A nanobody against a bacterial uroporphyrin-III C-methyltransferase

The target was a protein from Bacteroidales annotated as a uroporphyrin-III C-methyltransferase, or possibly one domain of it. Its site comprised a strand, the adjoining loops and one face of a helix. The binder was a 125-residue nanobody. All structures and changes in binding described here were computed, and none was measured in the laboratory.

Target sequence: MKIQIKIKRVYDEPSESDGLRVLVDKFWPRGVKKIDLPYDIWAKGIVPSDVLRQTFHKDIPTRFDEFAKQYAQELRKSEGFHSFIQDLKTRNTDTLTLLYASRFPKTNHALVLQKEIERVLK

Starting nanobody: QVQLVESGGGLVQAGGSLRLACIASGRTSSRLAMAWFRQAPGKEREFVAAINLFNGGTYYGESVKGRFTISRDNAKNTVYLQMNRLKPEDTAVYFCAATNTFNSDPPEEEDYDFWGQGTQVTVSS

Computed backbone of the complex, before any changes:
Amino acid sequence: MKIQIKIKRVYDEPSESDGLRVLVDKFWPRGVKKIDLPYDIWAKGIVPSDVLRQTFHKDIPTRFDEFAKQYAQELRKSEGFHSFIQDLKTRNTDTLTLLYASRFPKTNHALVLQKEIERVLK
Amino acid sequence: QVQLVESGGGLVQAGGSLRLACIASGRTSSRLAMAWFRQAPGKEREFVAAINLFNGGTYYGESVKGRFTISRDNAKNTVYLQMNRLKPEDTAVYFCAATNTFNSDPPEEEDYDFWGQGTQVTVSS
Repeated sequence: MKIQIKIKRVYDEPSESDGLRVLVDKFWPRGVKKIDLPYDIWAKGIVPSDVLRQTFHKDIPTRFDEFAKQYAQELRKSEGFHSFIQDLKTRNTDTLTLLYASRFPKTNHALVLQKEIERVLK
Repeated sequence: QVQLVESGGGLVQAGGSLRLACIASGRTSSRLAMAWFRQAPGKEREFVAAINLFNGGTYYGESVKGRFTISRDNAKNTVYLQMNRLKPEDTAVYFCAATNTFNSDPPEEEDYDFWGQGTQVTVSS
């Protein structure tokens, strides 16, 4: 299956090239009304667990390698992630864009999720 | 946004049948599931039935299992509730709901973001 997986901040300009737009934050982004955010799915079932978020809290950018390893291991054991992948395979879409609110473009959970989705769909 | 409009409610005698329809419009291509809930006067809203729009899986509340059937016509963006062997206790306002939140299967009531205005079903004895 050939699906391009992109990530984009919720505050960045939407594009038709985004394809299926999937919000991957546990909580609704601050400062964005629901009616004003174009998104297709709010995938609460594949976000980092409460335990993992509490372990790393605001330290995700500084401890990103540790966070990424643990989040990837959660996803590999996750029935929610497996179900999300199966649902994605039933859709006729060429592009998936993961939407996130974090201000850290190189050390956020959407990057981990992007790599895991790419690995499974390889 | 998704708008939901219910139809098919009315007055029917016990033992009779009704078929409800819920027509979705707006941004309908991302819906994950649709459901029916009902609320009788003075009671809390009760889950009736749900359907997963991608795999076709169906779920029923215990009080309607075997009598009600949920189905879909994706080409018409419509979900149906066939209600057979109706009883006076089925009297309620029936609400259609939809979600594009992926959390659990079937979705919990709190995950439904879009709701119709409801249609009255009255079953006389």

Residues are numbered sequentially along each chain, without an antibody numbering scheme. In the starting model, the nanobody's CDR3 loop made backbone hydrogen bonds to target Trp42, Lys44 and Gly45 and reached the helix around Ser83, while CDR1 lay against target Asp40 and Ile41. Each variant was made from the best design so far, called the template, and compared with it. All mutations were in the nanobody.

The first variant was Phe54Asp + Asn100Lys + Phe102Tyr + Asn103Gln. Phe54, in CDR2, grazed target Asp87 and Thr90. In CDR3, Asn100 hydrogen-bonded to the target backbone at Asp40 and Trp42, Phe102 packed against target Gly45, Gly80, Ser83 and Phe84, and Asn103 rested on target Lys44. The predicted effect was strongly negative. No reliable pose emerged, and the loss could not be assigned to any one mutation.

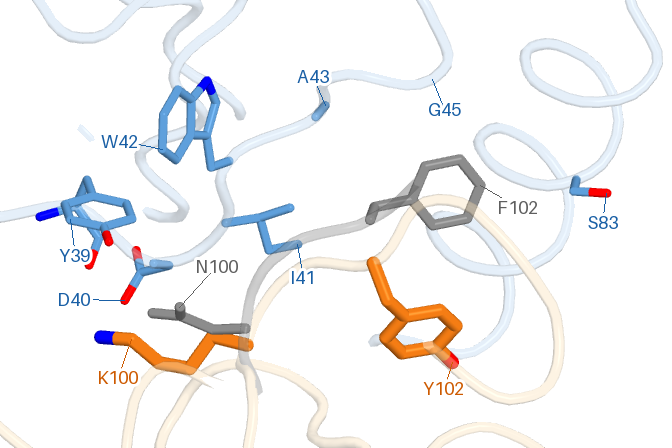
Phe102Tyr and Asn100Lys laid onto the template's pose near target Asp40, Trp42 and Gly45, with old side chains gray, new ones orange and target residues blue. In every panel, a dashed line is a polar contact in that particular model; the text goes by what most predictions agree on, which may be fewer bonds.

Phe102Met changed only the residue whose ring lay between the target's Gly45 loop and its helix. This variant was expected to be a much weaker binder and could not be placed with confidence. Methionine is hydrophobic but flexible, so the result suggested a need for the broad, rigid face of a ring, which can lie close against glycines.

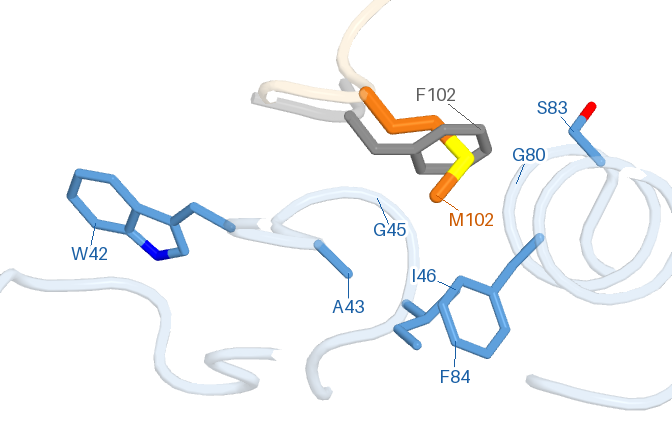
Phe102Met among target Trp42, Gly45, Gly80, Ser83 and Phe84.

Phe54Asn replaced the CDR2 ring that brushed target Asp87 and Thr90. Predicted affinity was essentially unchanged, and the template was retained. The new amide hydrogen-bonded to target Asp87, but a bond at an exposed edge competes with water and may have been worth no more than the light contact it replaced.

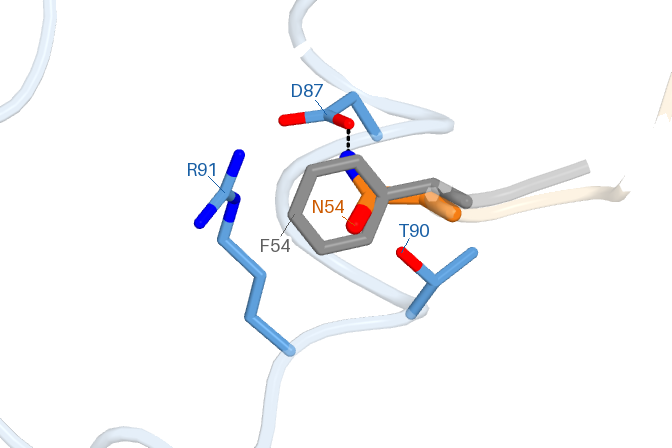
Phe54Asn beside target Asp87, Thr90 and Arg91.

Phe102Asn put the same amide in place of the ring that packed on target Gly45 and Phe84. It was predicted to bind far worse, and no dependable complex was obtained. A small polar side chain probably left this largely nonpolar space unfilled.

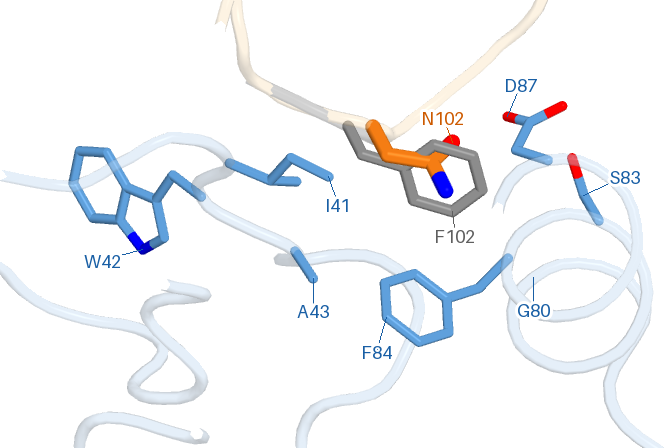
Phe102Asn near target Trp42, Ala43, Ser83 and Phe84.

Ser30Leu + Leu32Phe + Phe54Leu + Phe102Val altered all three CDRs. Ser30 and Leu32 had packed on target Asp40 and Ile41, respectively, while both phenylalanines had touched the helix. Predicted affinity decreased sharply, leaving the pose uncertain. Losing the ring at 102 could have sufficed, although the bulkier CDR1 residues may also have contributed.

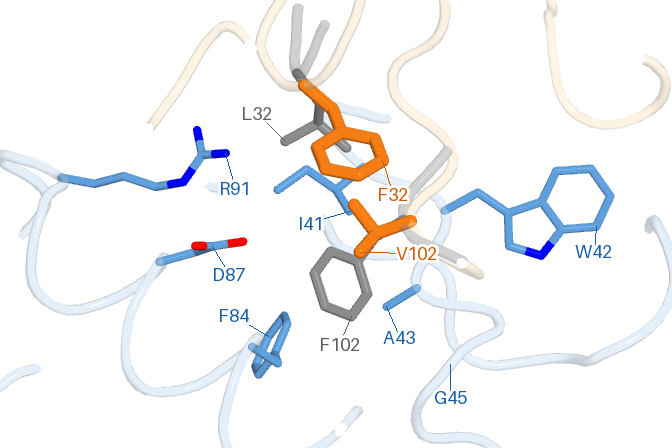
Phe102Val and Leu32Phe with target Ile41, Trp42, Gly45 and Phe84.

Thr101Ser removed a methyl group from a CDR3 residue that packed on target Trp42 and Lys44. The variant was a much poorer predicted binder, with no trustworthy pose. The methyl may have covered nonpolar parts of those side chains. Branching at the beta carbon also favors an extended backbone, which could have helped the loop pair with the target strand.

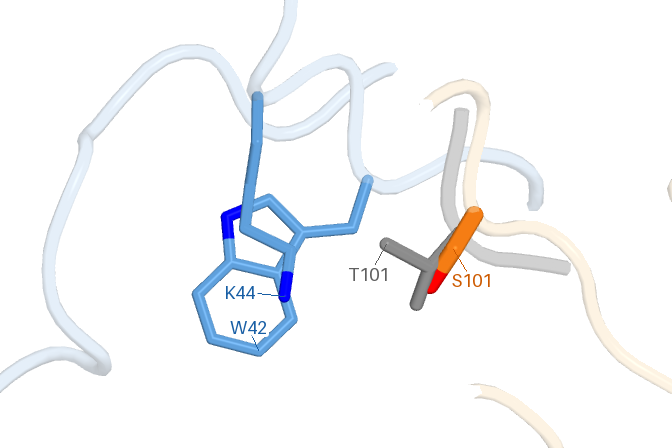
Thr101Ser next to target Trp42 and Lys44.

In Arg27Trp + Leu32Met + Phe54Leu + Phe102Asn, the original Arg27 lightly touched target Tyr39 and Asp40, Leu32 lay on target Ile41, and the phenylalanines met the helix as before. The predicted effect was large and negative, and again no pose was convincing. Phe102Asn had done this alone, so little could be learned about its companions.

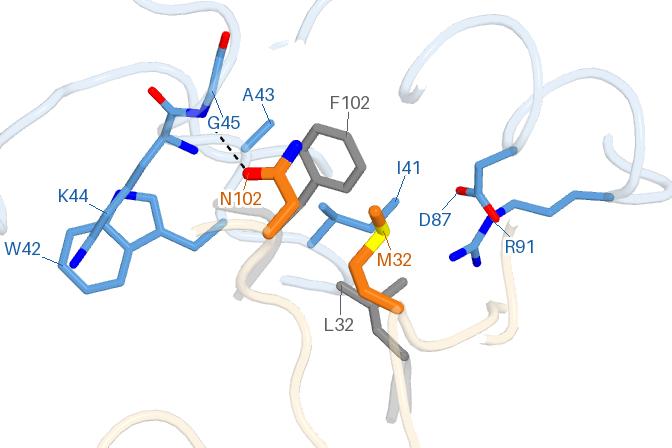
Phe102Asn and Leu32Met around target Ile41, Trp42 and Gly45.

Arg31Ile changed a CDR1 residue that had no persistent contact with the target. Predicted affinity increased, and this variant became the template. The isoleucine made no steady contact either, so the contacts did not explain the gain. An indirect effect on the shape of the loop was one possibility.

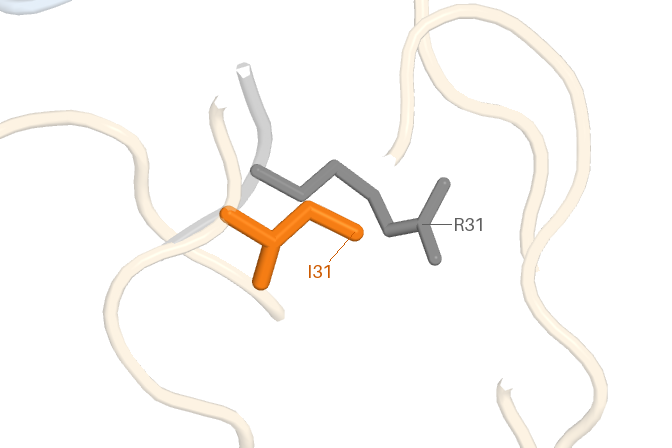
Arg31Ile, with no target residue close enough to be drawn.

Asp105Glu lengthened an acidic CDR3 side chain that likewise lacked a steady partner. The variant was predicted to bind about as well as the template and was not carried forward. Glutamate just reached target Ser83, apparently too lightly to matter.

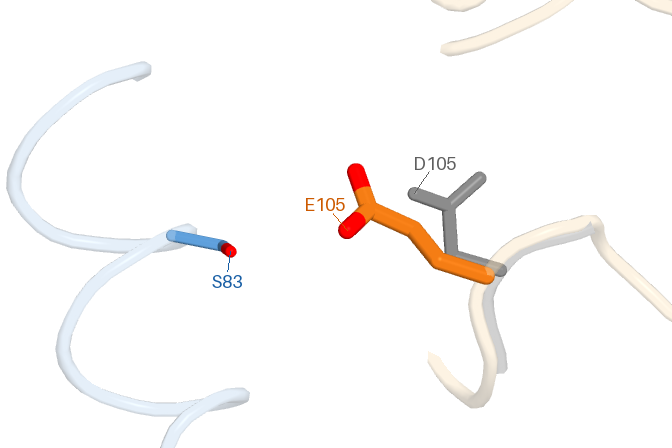
Asp105Glu near target Ser83.

Next came Ser29Asp + Ser30Gly + Phe54Gln + Asn100Arg. In the template, the backbone of Ser29 hydrogen-bonded to target Arg91, Ser30 packed on target Asp40, Phe54 now lay on target Ser83 and Asp87, and Asn100 bonded to the backbone of target Asp40. A far weaker binder was expected from this combination. Asp29 and Gly30 only skimmed the target, and Gln54 kept the Asp87 contact alone. Arg100 still paired with target Trp42 but bonded to the backbone of Tyr39 instead of Asp40. Both the looser CDR1 and the shifted bond were plausible causes.

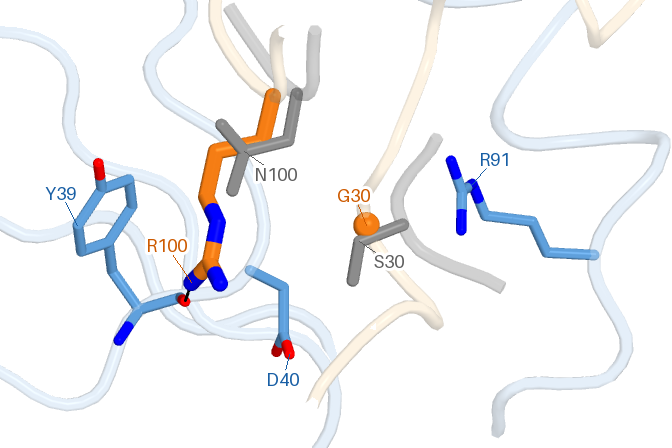
Asn100Arg and Ser30Gly with target Tyr39, Asp40 and Arg91.

Ser29Gly + Phe54Leu + Asn100Tyr + Phe102Lys revisited the contacts with target Arg91, the helix and Asp40, and replaced the ring that now also packed on target Ala43. It was predicted to bind much worse and found no well-defined pose. A charged, flexible lysine was probably ill suited to the space at 102, though it was not tested alone.

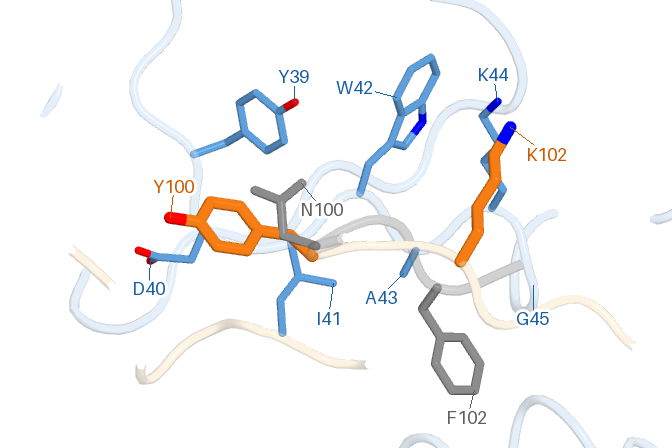
Phe102Lys and Asn100Tyr laid onto the template's pose along target Tyr39 to Gly45.

Asp111Asn neutralized a CDR3 residue that formed a salt bridge with target Lys44. Predicted affinity decreased greatly. Asn111 had no lasting contact with the target, and since the two side chains are nearly the same size, the charge was probably what had mattered in this template.

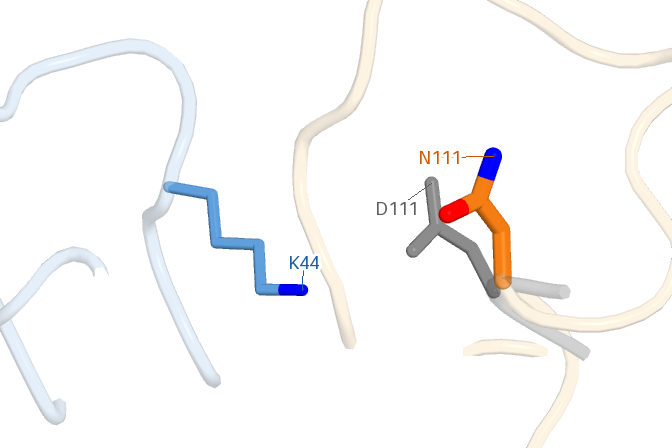
Asp111Asn and target Lys44.

Ser30Glu enlarged the small CDR1 residue that sat against target Asp40. The result was a far poorer predicted binder. Glutamate still packed there but brought its negative charge close to that of the aspartate, making repulsion the likely cause.

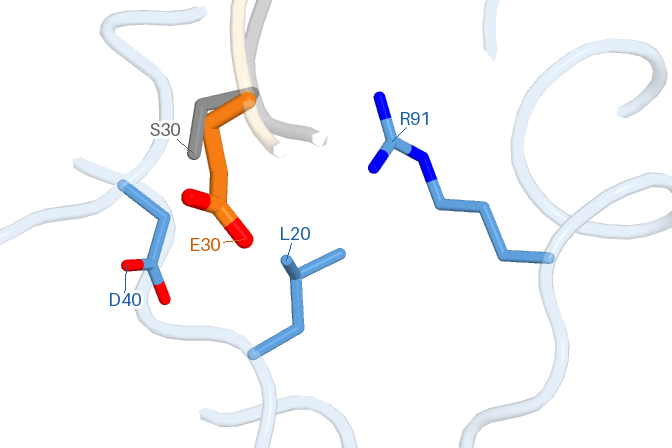
Ser30Glu beside target Leu20, Asp40 and Arg91.

Leu32Val + Thr101Ile + Asn103Thr + Ser104Glu involved three packing residues and one without a steady partner. Leu32 had touched target Ile41, Thr101 target Trp42 and Lys44, and Asn103 target Lys44. The predicted effect was positive, and all four mutations entered the template. Val32, Ile101 and Thr103 kept their predecessors' partners, while Glu104 hydrogen-bonded to target Ser78 and the backbone of Gly80, on which it also packed. Elsewhere, Phe54 gained contact with target Phe84, and Asn55 bonded to target Ser83. Phe102 lost its packing on those two residues, and the Asp111 salt bridge disappeared, so that bridge was evidently dispensable in this arrangement. The new glutamate bonds and the branched, more hydrophobic isoleucine were both plausible contributors, but neither was isolated.

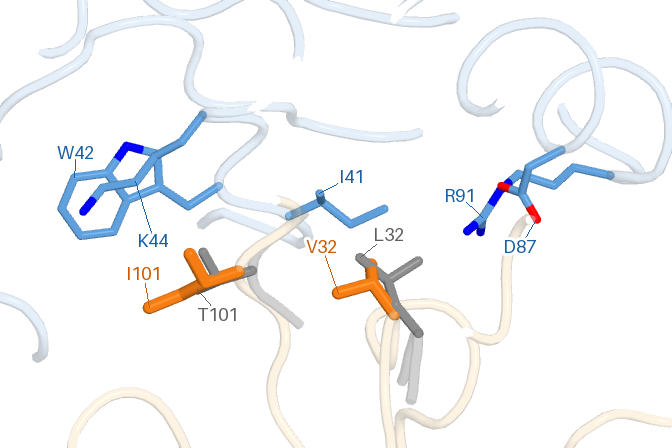
Thr101Ile and Leu32Val with target Ile41, Trp42 and Lys44.

Asn100Ile removed the amide that hydrogen-bonded to the backbone of target Asp40. The variant was expected to be a much weaker binder. Ile100 preserved the backbone pairing with target Trp42 and packed on Tyr39, but this apparently could not replace the lost bond. The earlier Arg100 variant had lacked the same bond.

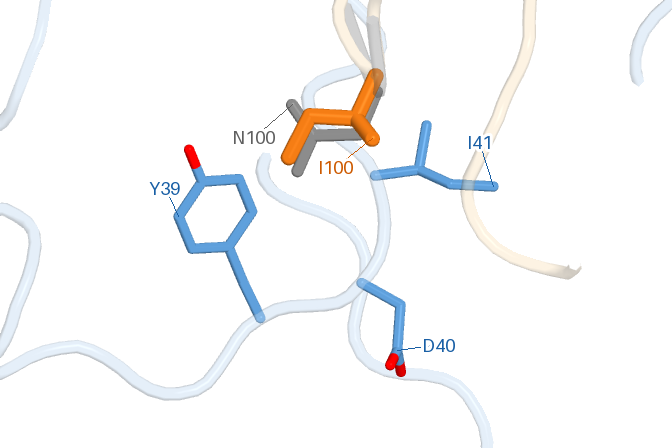
Asn100Ile near target Tyr39, Asp40 and Ile41.

Ser29Arg changed the CDR1 residue whose backbone bonded to target Arg91. It was predicted to bind better and was kept. The arginine retained that bond, packed on target Leu20 and Asp40, and formed a salt bridge with Asp40. Its length and positive charge probably suited the same acidic spot that had disfavored glutamate at position 30.

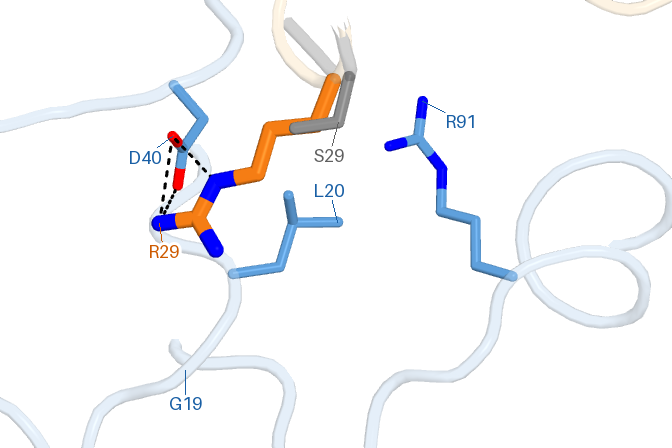
Ser29Arg with target Gly19, Leu20, Asp40 and Arg91.

This last variant was the best overall, carrying Ser29Arg + Arg31Ile + Leu32Val + Thr101Ile + Asn103Thr + Ser104Glu. It was predicted to bind far better than the starting nanobody, and its interface was modelled with confidence.

Final nanobody: QVQLVESGGGLVQAGGSLRLACIASGRTRSIVAMAWFRQAPGKEREFVAAINLFNGGTYYGESVKGRFTISRDNAKNTVYLQMNRLKPEDTAVYFCAATNIFTEDPPEEEDYDFWGQGTQVTVSS

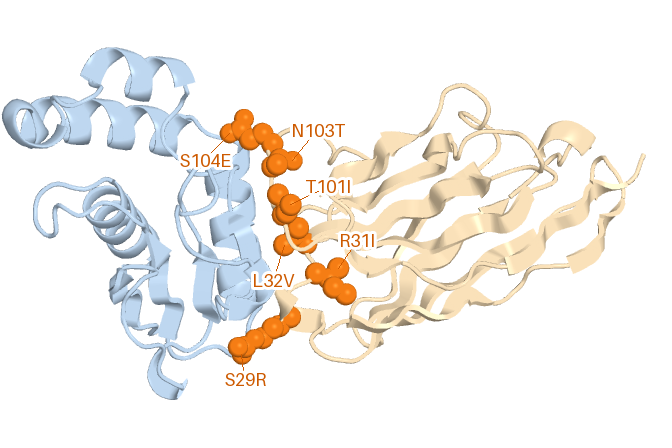
The whole final complex, with the target pale blue, the nanobody pale orange and the side chains that differ from the start as orange spheres.

The predictions favored a binder anchored by CDR3 positions 100 to 102, with backbone hydrogen bonds to target Trp42, Lys44 and Gly45. Position 100 did best as asparagine, bonded to the backbone of target Asp40. Position 101 suited a beta-branched side chain, threonine or isoleucine, against target Trp42 and Lys44. Position 102 called for phenylalanine between the target's Gly45 loop and helix, and every variant that replaced it fared much worse.

Around this core, the favored design presented Arg27 and Arg29 to target Asp40, kept a small serine at 30, and placed an aliphatic residue at 32 on target Ile41. Isoleucine was preferred to arginine at 31 for reasons that remained unclear. Glu104 extended the interface to target Ser78 and Gly80, although its support came only from a combined variant, and positions 54 and 105 each tolerated a polar substitution in the template tested. The predictions argued against an acid at 30, a hydrophobic replacement for Asn100, trimming 101 to serine, giving up the ring at 102, and neutralizing Asp111 while it paired with target Lys44.